A phenylalanine at the start of a strand, directly after a pair of loop leucines, is the most distinctive residue of this site on the DUF538 domain-containing protein from Pentapetalae. Other hydrophobic side chains lie nearby, along with a charged cluster of lysine, glutamate and arginine.

The target sequence, which may be one domain of the protein: MSAVTEEIKASATEVYHGNEMCQIKSKFILREMGLPNGLLPLKDMEECGYVKETGFVWLKQKKRTDHTFQKIGKLTSYANEVTAVIEKGKIKKLTGVKTKELLFWIKLSDIYVDDPPTGKITFKTPTGLYRTFPTSAFEIEGCEEPSGQVKEV

The starting design, a helical minibinder of 88 residues: DLQLMRRILKIMKLVLGASAAVDKHREASKKGKLKGLKKVLRELNSIKYKIENTYKRLKTMTKKEVEKFSRETEKKIKEIIKYIKENQ

This is the structural model for those sequences.
């Protein structure tokens, strides 16, 4: 059962279809909220959406995928449907994301960076347990300016 | 009950601490310590098995049994963390 209802879609500010646009838009919203752009590396996305009034986002890919963040050696699993509430520097009510710690798959519910930034990003479970990593481990390398202040005037 | 939930969360917090310690030492790339890390992973797998069995027995455990399980598991995890730090 999808968490993205017709009421949610009707209230959405932006809805995009197809992998190319979904990749572009999901990375953009993460950056705009001060989060690293590689945080949600879904593949073959079919649809994504954003409700500006609530911060609700969804990303749909054809099937679940795994991703290893090479810089920290962490295996993470992404369901076919990932939902969250995004705000400045923080993802809340995250669904569809699990990370492997030693021998345990652990569901994540929140992700945040500090304000002011410290170069660290924190991942939390629904029960309040957490891990902290360098933010740079979750940035996609390229010609955009991931290390500096975003020049947004 | 609530006591069991609280103690399991405490154990899981220690598991995450052990995971962080393993990550830090693996990143440091100390070749001579790889053998010690395999022993740590075997011990943590044993703890995982015990936690899973405890979930299965949850309805039948007394308060005293829950406390004993918690103390023994926490002690073992703390020993593992100490071992990692001393061998890296």
């Amino acid at each position: 059962m999808s968490a993205v209802t017709e009421e949610i879609k009707a209230s959405a500010t932006e809805v995009y279809h197809g992998n190319e646009m979904c990749q572009i838009k999901s990375k953009f919203i993460l950056r705009e909220m001060g989060l690293p752009n590689g945080l949600l590396p879904l593949k073959d996305m079919e649809e994504c959406g954003y409700v500006k009034e609530t911060g609700f986002v969804w990303l749909k890919q054809k099937k679940r995928t795994d991703h290893t963040f090479q810089k920290i050696g962490k295996l993470t699993s992404y369901a076919n449907e990932v939902t969250a509430v995004i705000e400045k520097g923080k993802i809340k009510k995250l669904t569809g994301v699990k990370t492997k710690e030693l021998l345990f798959w652990i569901k994540l519910s929140d992700i945040y960076v500090d304000d002011p930034p410290t170069g660290k990003i924190t991942f939390k479970t629904p029960t309040g347990l957490y891990r902290t990593f360098p933010t740079s481990a979750f940035e996609i390398e390229g010609c955009e300016e991931p290390s500096g202040q975003v020049k947004e005037v | 009950d609530l006591q069991l939930m609280r103690r399991i969360l405490k154990i899981m917090k220690l598991v995450l601490g052990a995971s962080a310690a393993v990550d830090k030492h693996r990143e440091a790339s100390k070749k001579g310590k790889l053998k010690g890390l395999k022993k740590v992973l075997r011990e943590l797998n044993s703890i995982k098995y015990k936690i899973e069995n405890t979930y299965k027995r949850l309805k039948t455990m007394t308060k005293k049994e829950v406390e004993k399980f918690s103390r023994e598991t926490e002690k073992k995890i703390k020993e593992i963390i100490k071992y990692i730090k001393e061998n890296q």

Every structure here is a computed model, and every verdict on binding is a prediction drawn from the modeled interface, not a measurement.

At the start, binder helix 1 runs from the target's Thr127 and Leu129, past Phe104 and Ile106, to the charged Lys74, Glu101 and Arg131. Helix 2 lies against the target's Leu102, Leu103 and Phe104. Each step makes one mutation in the baseline, the best design so far.

The first step is L44R in helix 2, and predicted affinity falls far below the baseline. The binder's Leu44 rests against target Leu102, whereas the arginine variant has no reliable bound arrangement. A long, charged side chain is probably a poor neighbor for that hydrophobic loop. Leucine stays.

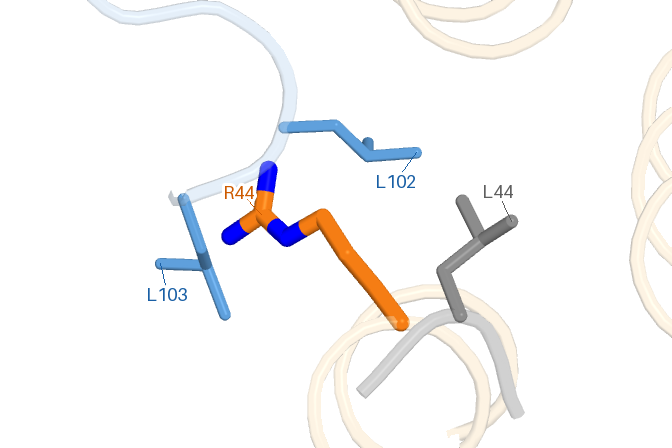
L44R is shown near target Leu102 and Leu103, with the old side chain in gray, the new one in orange and target residues in blue. In every panel, a dashed line is a polar contact in that particular model; the text counts only contacts that most of the models share.

After A20Y in helix 1, the binder is predicted to hold the target more loosely than the baseline does. Ala20 only grazes target Arg131, and with tyrosine the binder's placement becomes uncertain. There may be too little room for a ring beside the charged cluster, and the mutation is dropped.

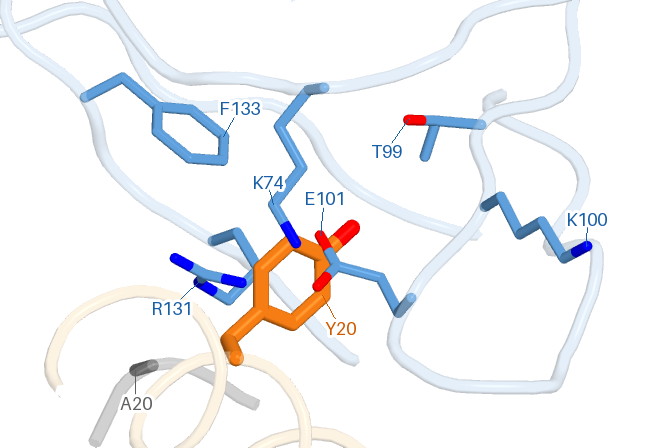
A20Y is laid onto the earlier design's pose, with target residues including Lys74, Glu101, Arg131 and Phe133.

Set against the baseline, K48T in helix 2 computes as worse. Lys48 hydrogen-bonds to the backbone of target Leu103 and lies against Leu103 and Phe104. Threonine keeps the packing and adds Leu102, but gives up the bond. Elsewhere, binder Ile51 gains Phe104, while Val22 leaves Leu102 and Ser19 loses its packing against Glu101 and its bond to Arg131. Those losses may outweigh the new hydrophobic contact. Lysine is retained.

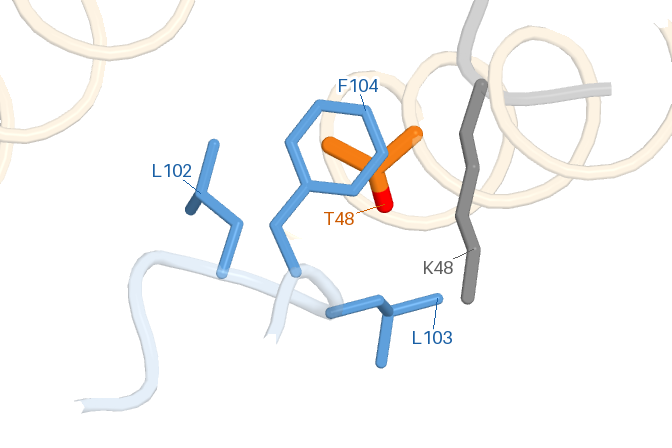
K48T is shown with target Leu102, Leu103 and Phe104.

If A20G is tested, it should come out far behind the baseline. Glycine removes the methyl group that brushes target Arg131, and no dependable complex emerges. So light a contact hardly explains the loss; more likely, glycine's flexibility weakens helix 1. Together with the tyrosine result, this suggests a place for a small, helix-favoring residue, and alanine stays.

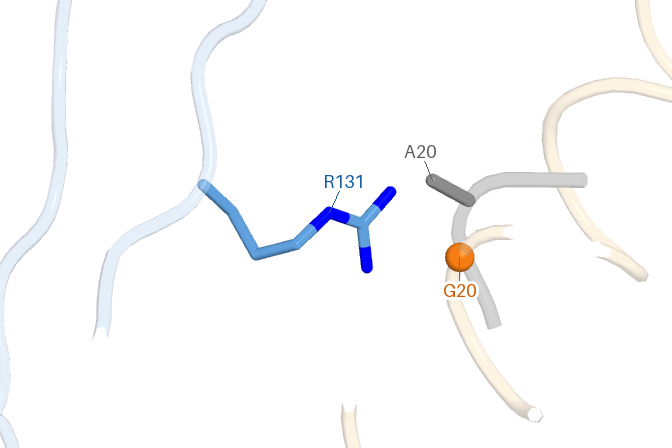
A20G is shown beside target Arg131.

For L9N in helix 1, the affinity prediction is an improvement over the baseline. Leu9 simply leans on target Thr127, whereas asparagine hydrogen-bonds to both its side chain and its backbone and packs against Leu129. An amide plausibly suits this polar loop residue better than a hydrocarbon does. Binder Leu41 also reaches target Leu103, although Lys48 loses its bond and packing there and Ser19 loses its bond to Arg131. L9N is carried forward.

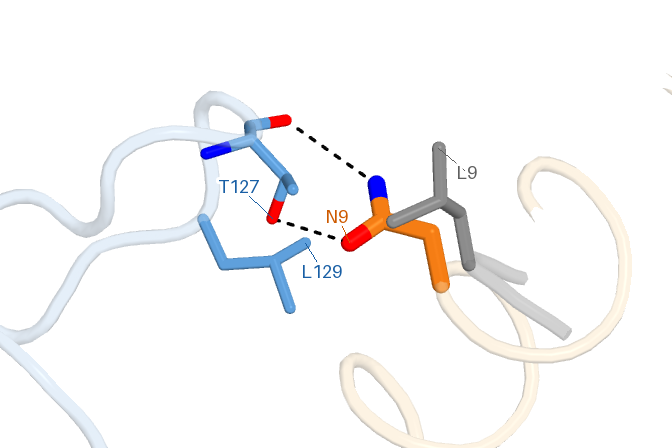
L9N is shown with target Thr127 and Leu129.

After E52Y in helix 2, the modeled binder grips more tightly than the baseline. Neither glutamate nor tyrosine makes a consistent target contact at this stage, but binder Lys48 regains its bond to the backbone of target Leu103. The benefit may be indirect, through the way helix 2 sits against the loop. The baseline now carries L9N and E52Y.

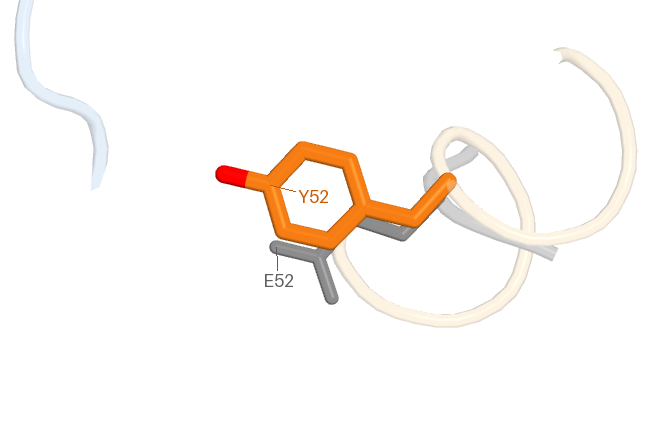
E52Y is shown with no target residue close enough to draw.

Compared with that baseline, E74D in helix 3 is predicted to be far worse. The binder's Glu74 has no lasting contact with the target, yet the aspartate variant cannot be placed reliably. The contacts do not explain this, though aspartate's lower helix propensity could unsettle the fold. Glutamate is kept.

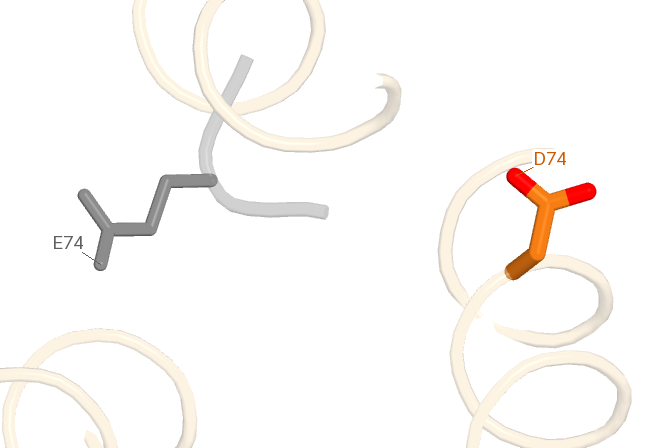
E74D is laid onto the earlier design's pose, with no target residue near enough to appear.

D23E in helix 1 should, if tested, trail the baseline by a wide margin. Asp23 forms salt bridges with target Lys74 and Arg131. Glutamate has the same charge, but the model no longer settles on a binding mode. Its extra methylene may carry the carboxylate out of position, or too near the target's like-charged Glu101. Aspartate stays.

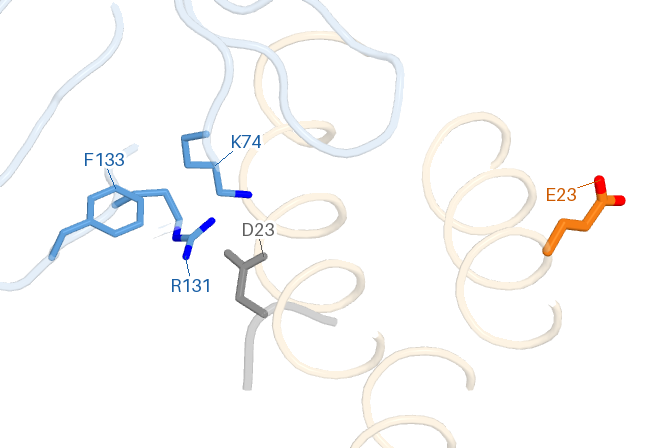
D23E is overlaid on the earlier design's pose beside target Lys74, Arg131 and Phe133.

With S19T in helix 1, predicted affinity declines steeply from the baseline. Ser19 hydrogen-bonds to target Lys74 and Glu101 while fitting against Glu101 and Leu102. Threonine retains a hydroxyl, but leaves the docking uncertain. Its added methyl group may crowd a closely fitted spot, and the mutation is discarded.

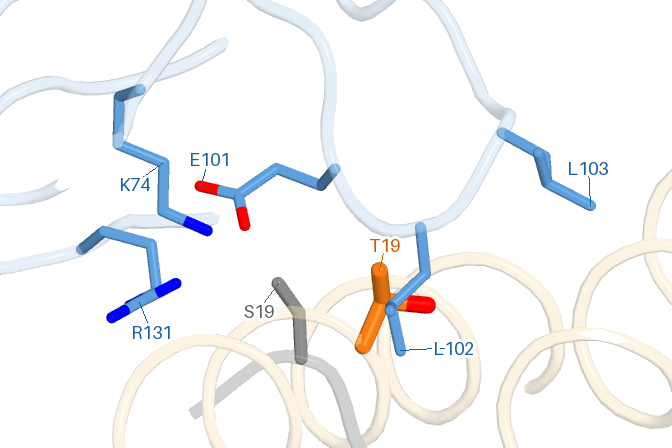
S19T is laid onto the earlier design's pose among target Lys74, Glu101, Leu102, Leu103 and Arg131.

After N9M, the binder is expected to hold on far more loosely than the baseline does. Asn9 bonds to the side chain and backbone of target Thr127 and packs against Thr127 and Leu129; methionine yields no trustworthy pose. Both leucine and methionine fare worse than asparagine, which suggests that a compact polar group suits this edge of the site. Asn9 remains.

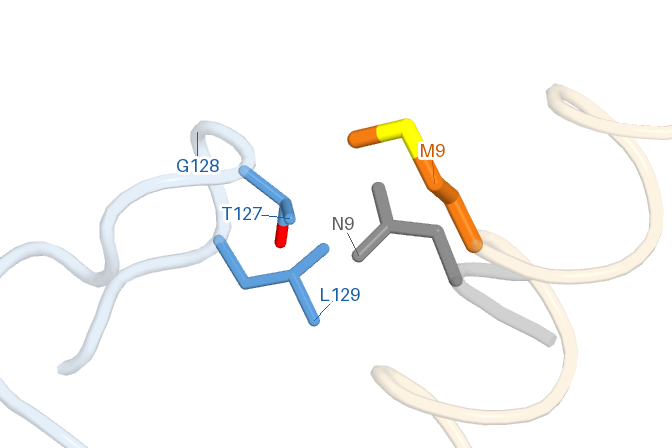
N9M is overlaid on the earlier design's pose near target Thr127, Gly128 and Leu129.

Relative to the baseline, K48M computes as worse. Methionine keeps lysine's contact with target Phe104, but cannot replace its bond to the Leu103 backbone, and the binder shifts. Binder Asn45 takes up a bond to that backbone and Tyr52 meets Phe104. In helix 1, however, Met12 trades target Phe104 and Ile106 for Leu129, and Asn9 loses a bond to Thr127. Threonine also disturbs helix 1 contacts, so lysine may help to seat both helices at once. It is kept.

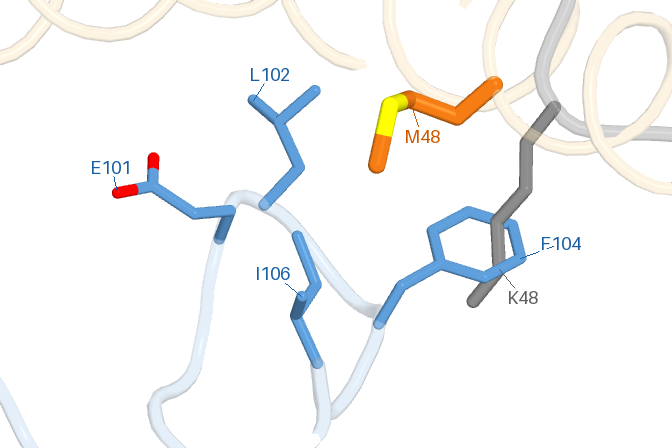
K48M is shown with the old binder laid onto the new pose, beside target Glu101, Leu102, Phe104 and Ile106.

A test of D23T should put it far behind the baseline. Neutral threonine cannot reproduce aspartate's salt bridges to target Lys74 and Arg131, and the variant has no well-defined position on the target. Read alongside D23E, this suggests that charge and geometry both matter. The baseline is unchanged.

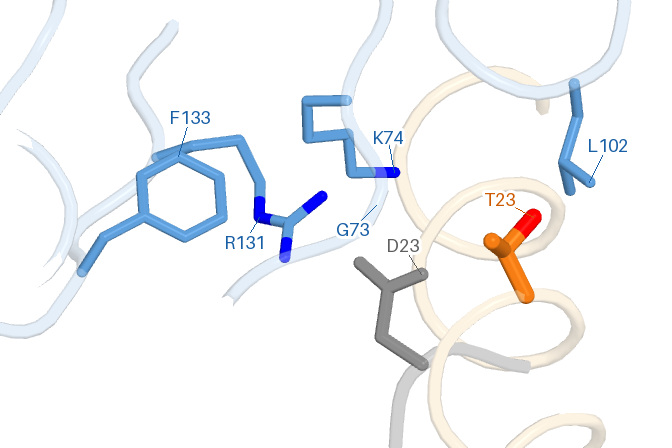
D23T is laid onto the earlier design's pose, with target residues including Lys74, Leu102 and Arg131.

For L37S in helix 2, predicted affinity shows a large improvement over the baseline. Neither side chain steadily touches the target, and the contact changes lie elsewhere. Binder Val15 gains target Glu101 and Leu102, and Lys48 gains Leu102. Meanwhile binder Leu41 and Leu44 leave Leu103 and Leu102, respectively, and Asn9 loses its bond to the Thr127 backbone. A small polar residue may let the helices settle differently, but these exchanges do not clearly account for so large a gain. L37S joins L9N and E52Y in the baseline.

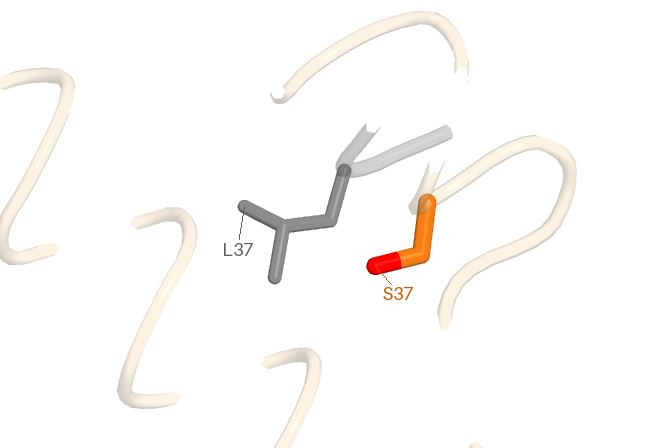
L37S is shown with the old binder laid onto the new pose and no target residue within drawing range.

After D23W, the predicted hold on the target is looser than the baseline's. The salt bridges to target Lys74 and Arg131 disappear, and tryptophan merely skims Ile72. A glancing hydrophobic contact seems a poor exchange for charge pairing, and aspartate again stays.

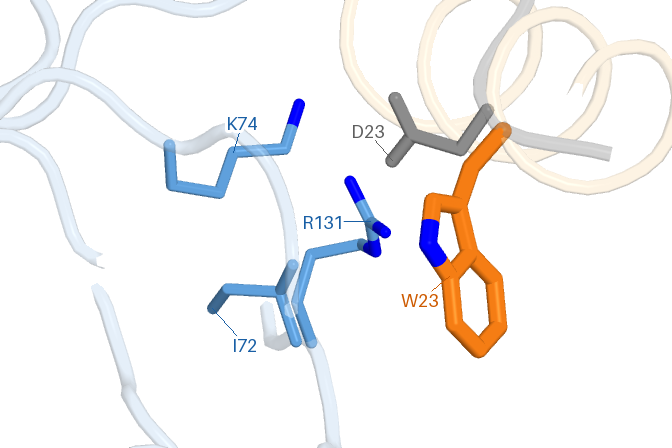
D23W is shown with target Ile72, Lys74 and Arg131.

Against the baseline, L16K in helix 1 is computed to be far worse. Leu16 nestles among target Glu101, Ile106, Leu129 and Arg131, in the middle of the interface. With lysine, no convincing complex forms in the model. Burying a charge beside Ile106 and Leu129, and near the positive Arg131, is a likely cause. Leucine is retained.

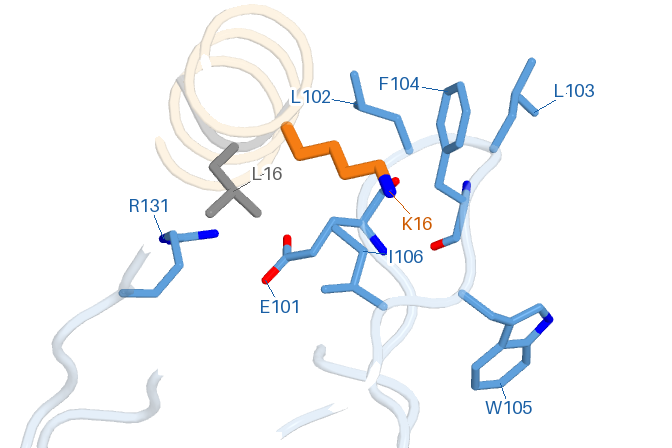
L16K is overlaid on the earlier design's pose, with target residues including Glu101, Phe104, Ile106 and Arg131.

If S19H is tested, it should fall far short of the baseline. Histidine preserves serine's bonds to target Lys74 and Glu101 and its packing against Glu101 and Leu102, and even adds a bond to the Leu102 backbone. The contacts therefore do not explain the result. As with threonine, extra bulk may strain the fit. Serine stays.

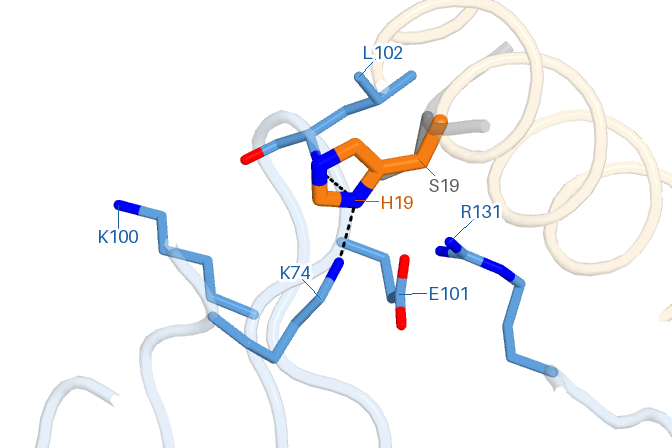
S19H is shown among target Lys74, Lys100, Glu101, Leu102 and Arg131.

The best design overall carries L9N, E52Y and L37S. It is predicted to bind far better than the starting design, and its interface is modeled with confidence.

Its sequence: DLQLMRRINKIMKLVLGASAAVDKHREASKKGKLKGSKKVLRELNSIKYKIYNTYKRLKTMTKKEVEKFSRETEKKIKEIIKYIKENQ

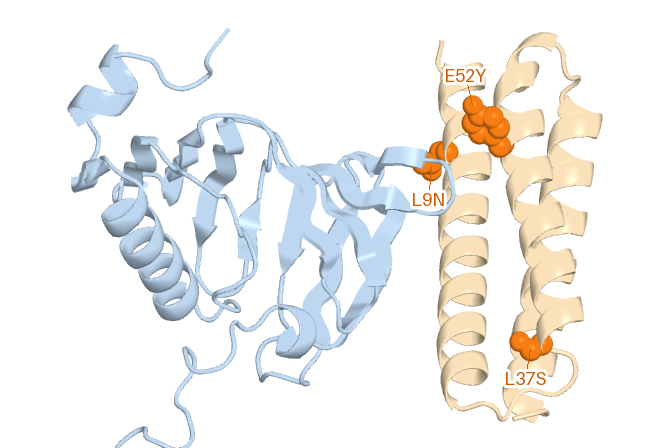
The whole final complex is shown with the target in pale blue, the binder in pale orange and the side chains changed by L9N, L37S and E52Y as orange spheres.

The predictions favor a binder whose helix 1 has a hydrophobic center and closely fitted polar residues on either side. Met12, Val15 and Leu16 together cover the target's Leu102, Phe104, Ile106 and Leu129, with Lys13 also resting on Leu129; of these binder positions, only 16 is probed. On one side, asparagine at position 9 hydrogen-bonds to target Thr127. On the other, the charged cluster is best met by a small hydroxyl at 19 for Lys74 and Glu101, alanine at 20, and a short carboxylate at 23 for Lys74 and Arg131.

On helix 2, Lys48, Tyr49, Tyr52 and Tyr55 cover the target's stretch from Leu102 to Phe104 in the final model. Lysine at 48 is preferred to threonine or methionine, even though its backbone bond is absent from that model. Tyrosine at 52 and serine at 37 are both favored without steady contact when introduced, so positions off the contact surface deserve attention too.

The predictions argue against a positive charge in place of leucine at 16 or 44, a hydrophobic residue at 9, added bulk at 19 or 20, and replacing Asp23, even with glutamate. They also disfavor glycine at 20 and aspartate at binder position 74, where helix stability may be at stake.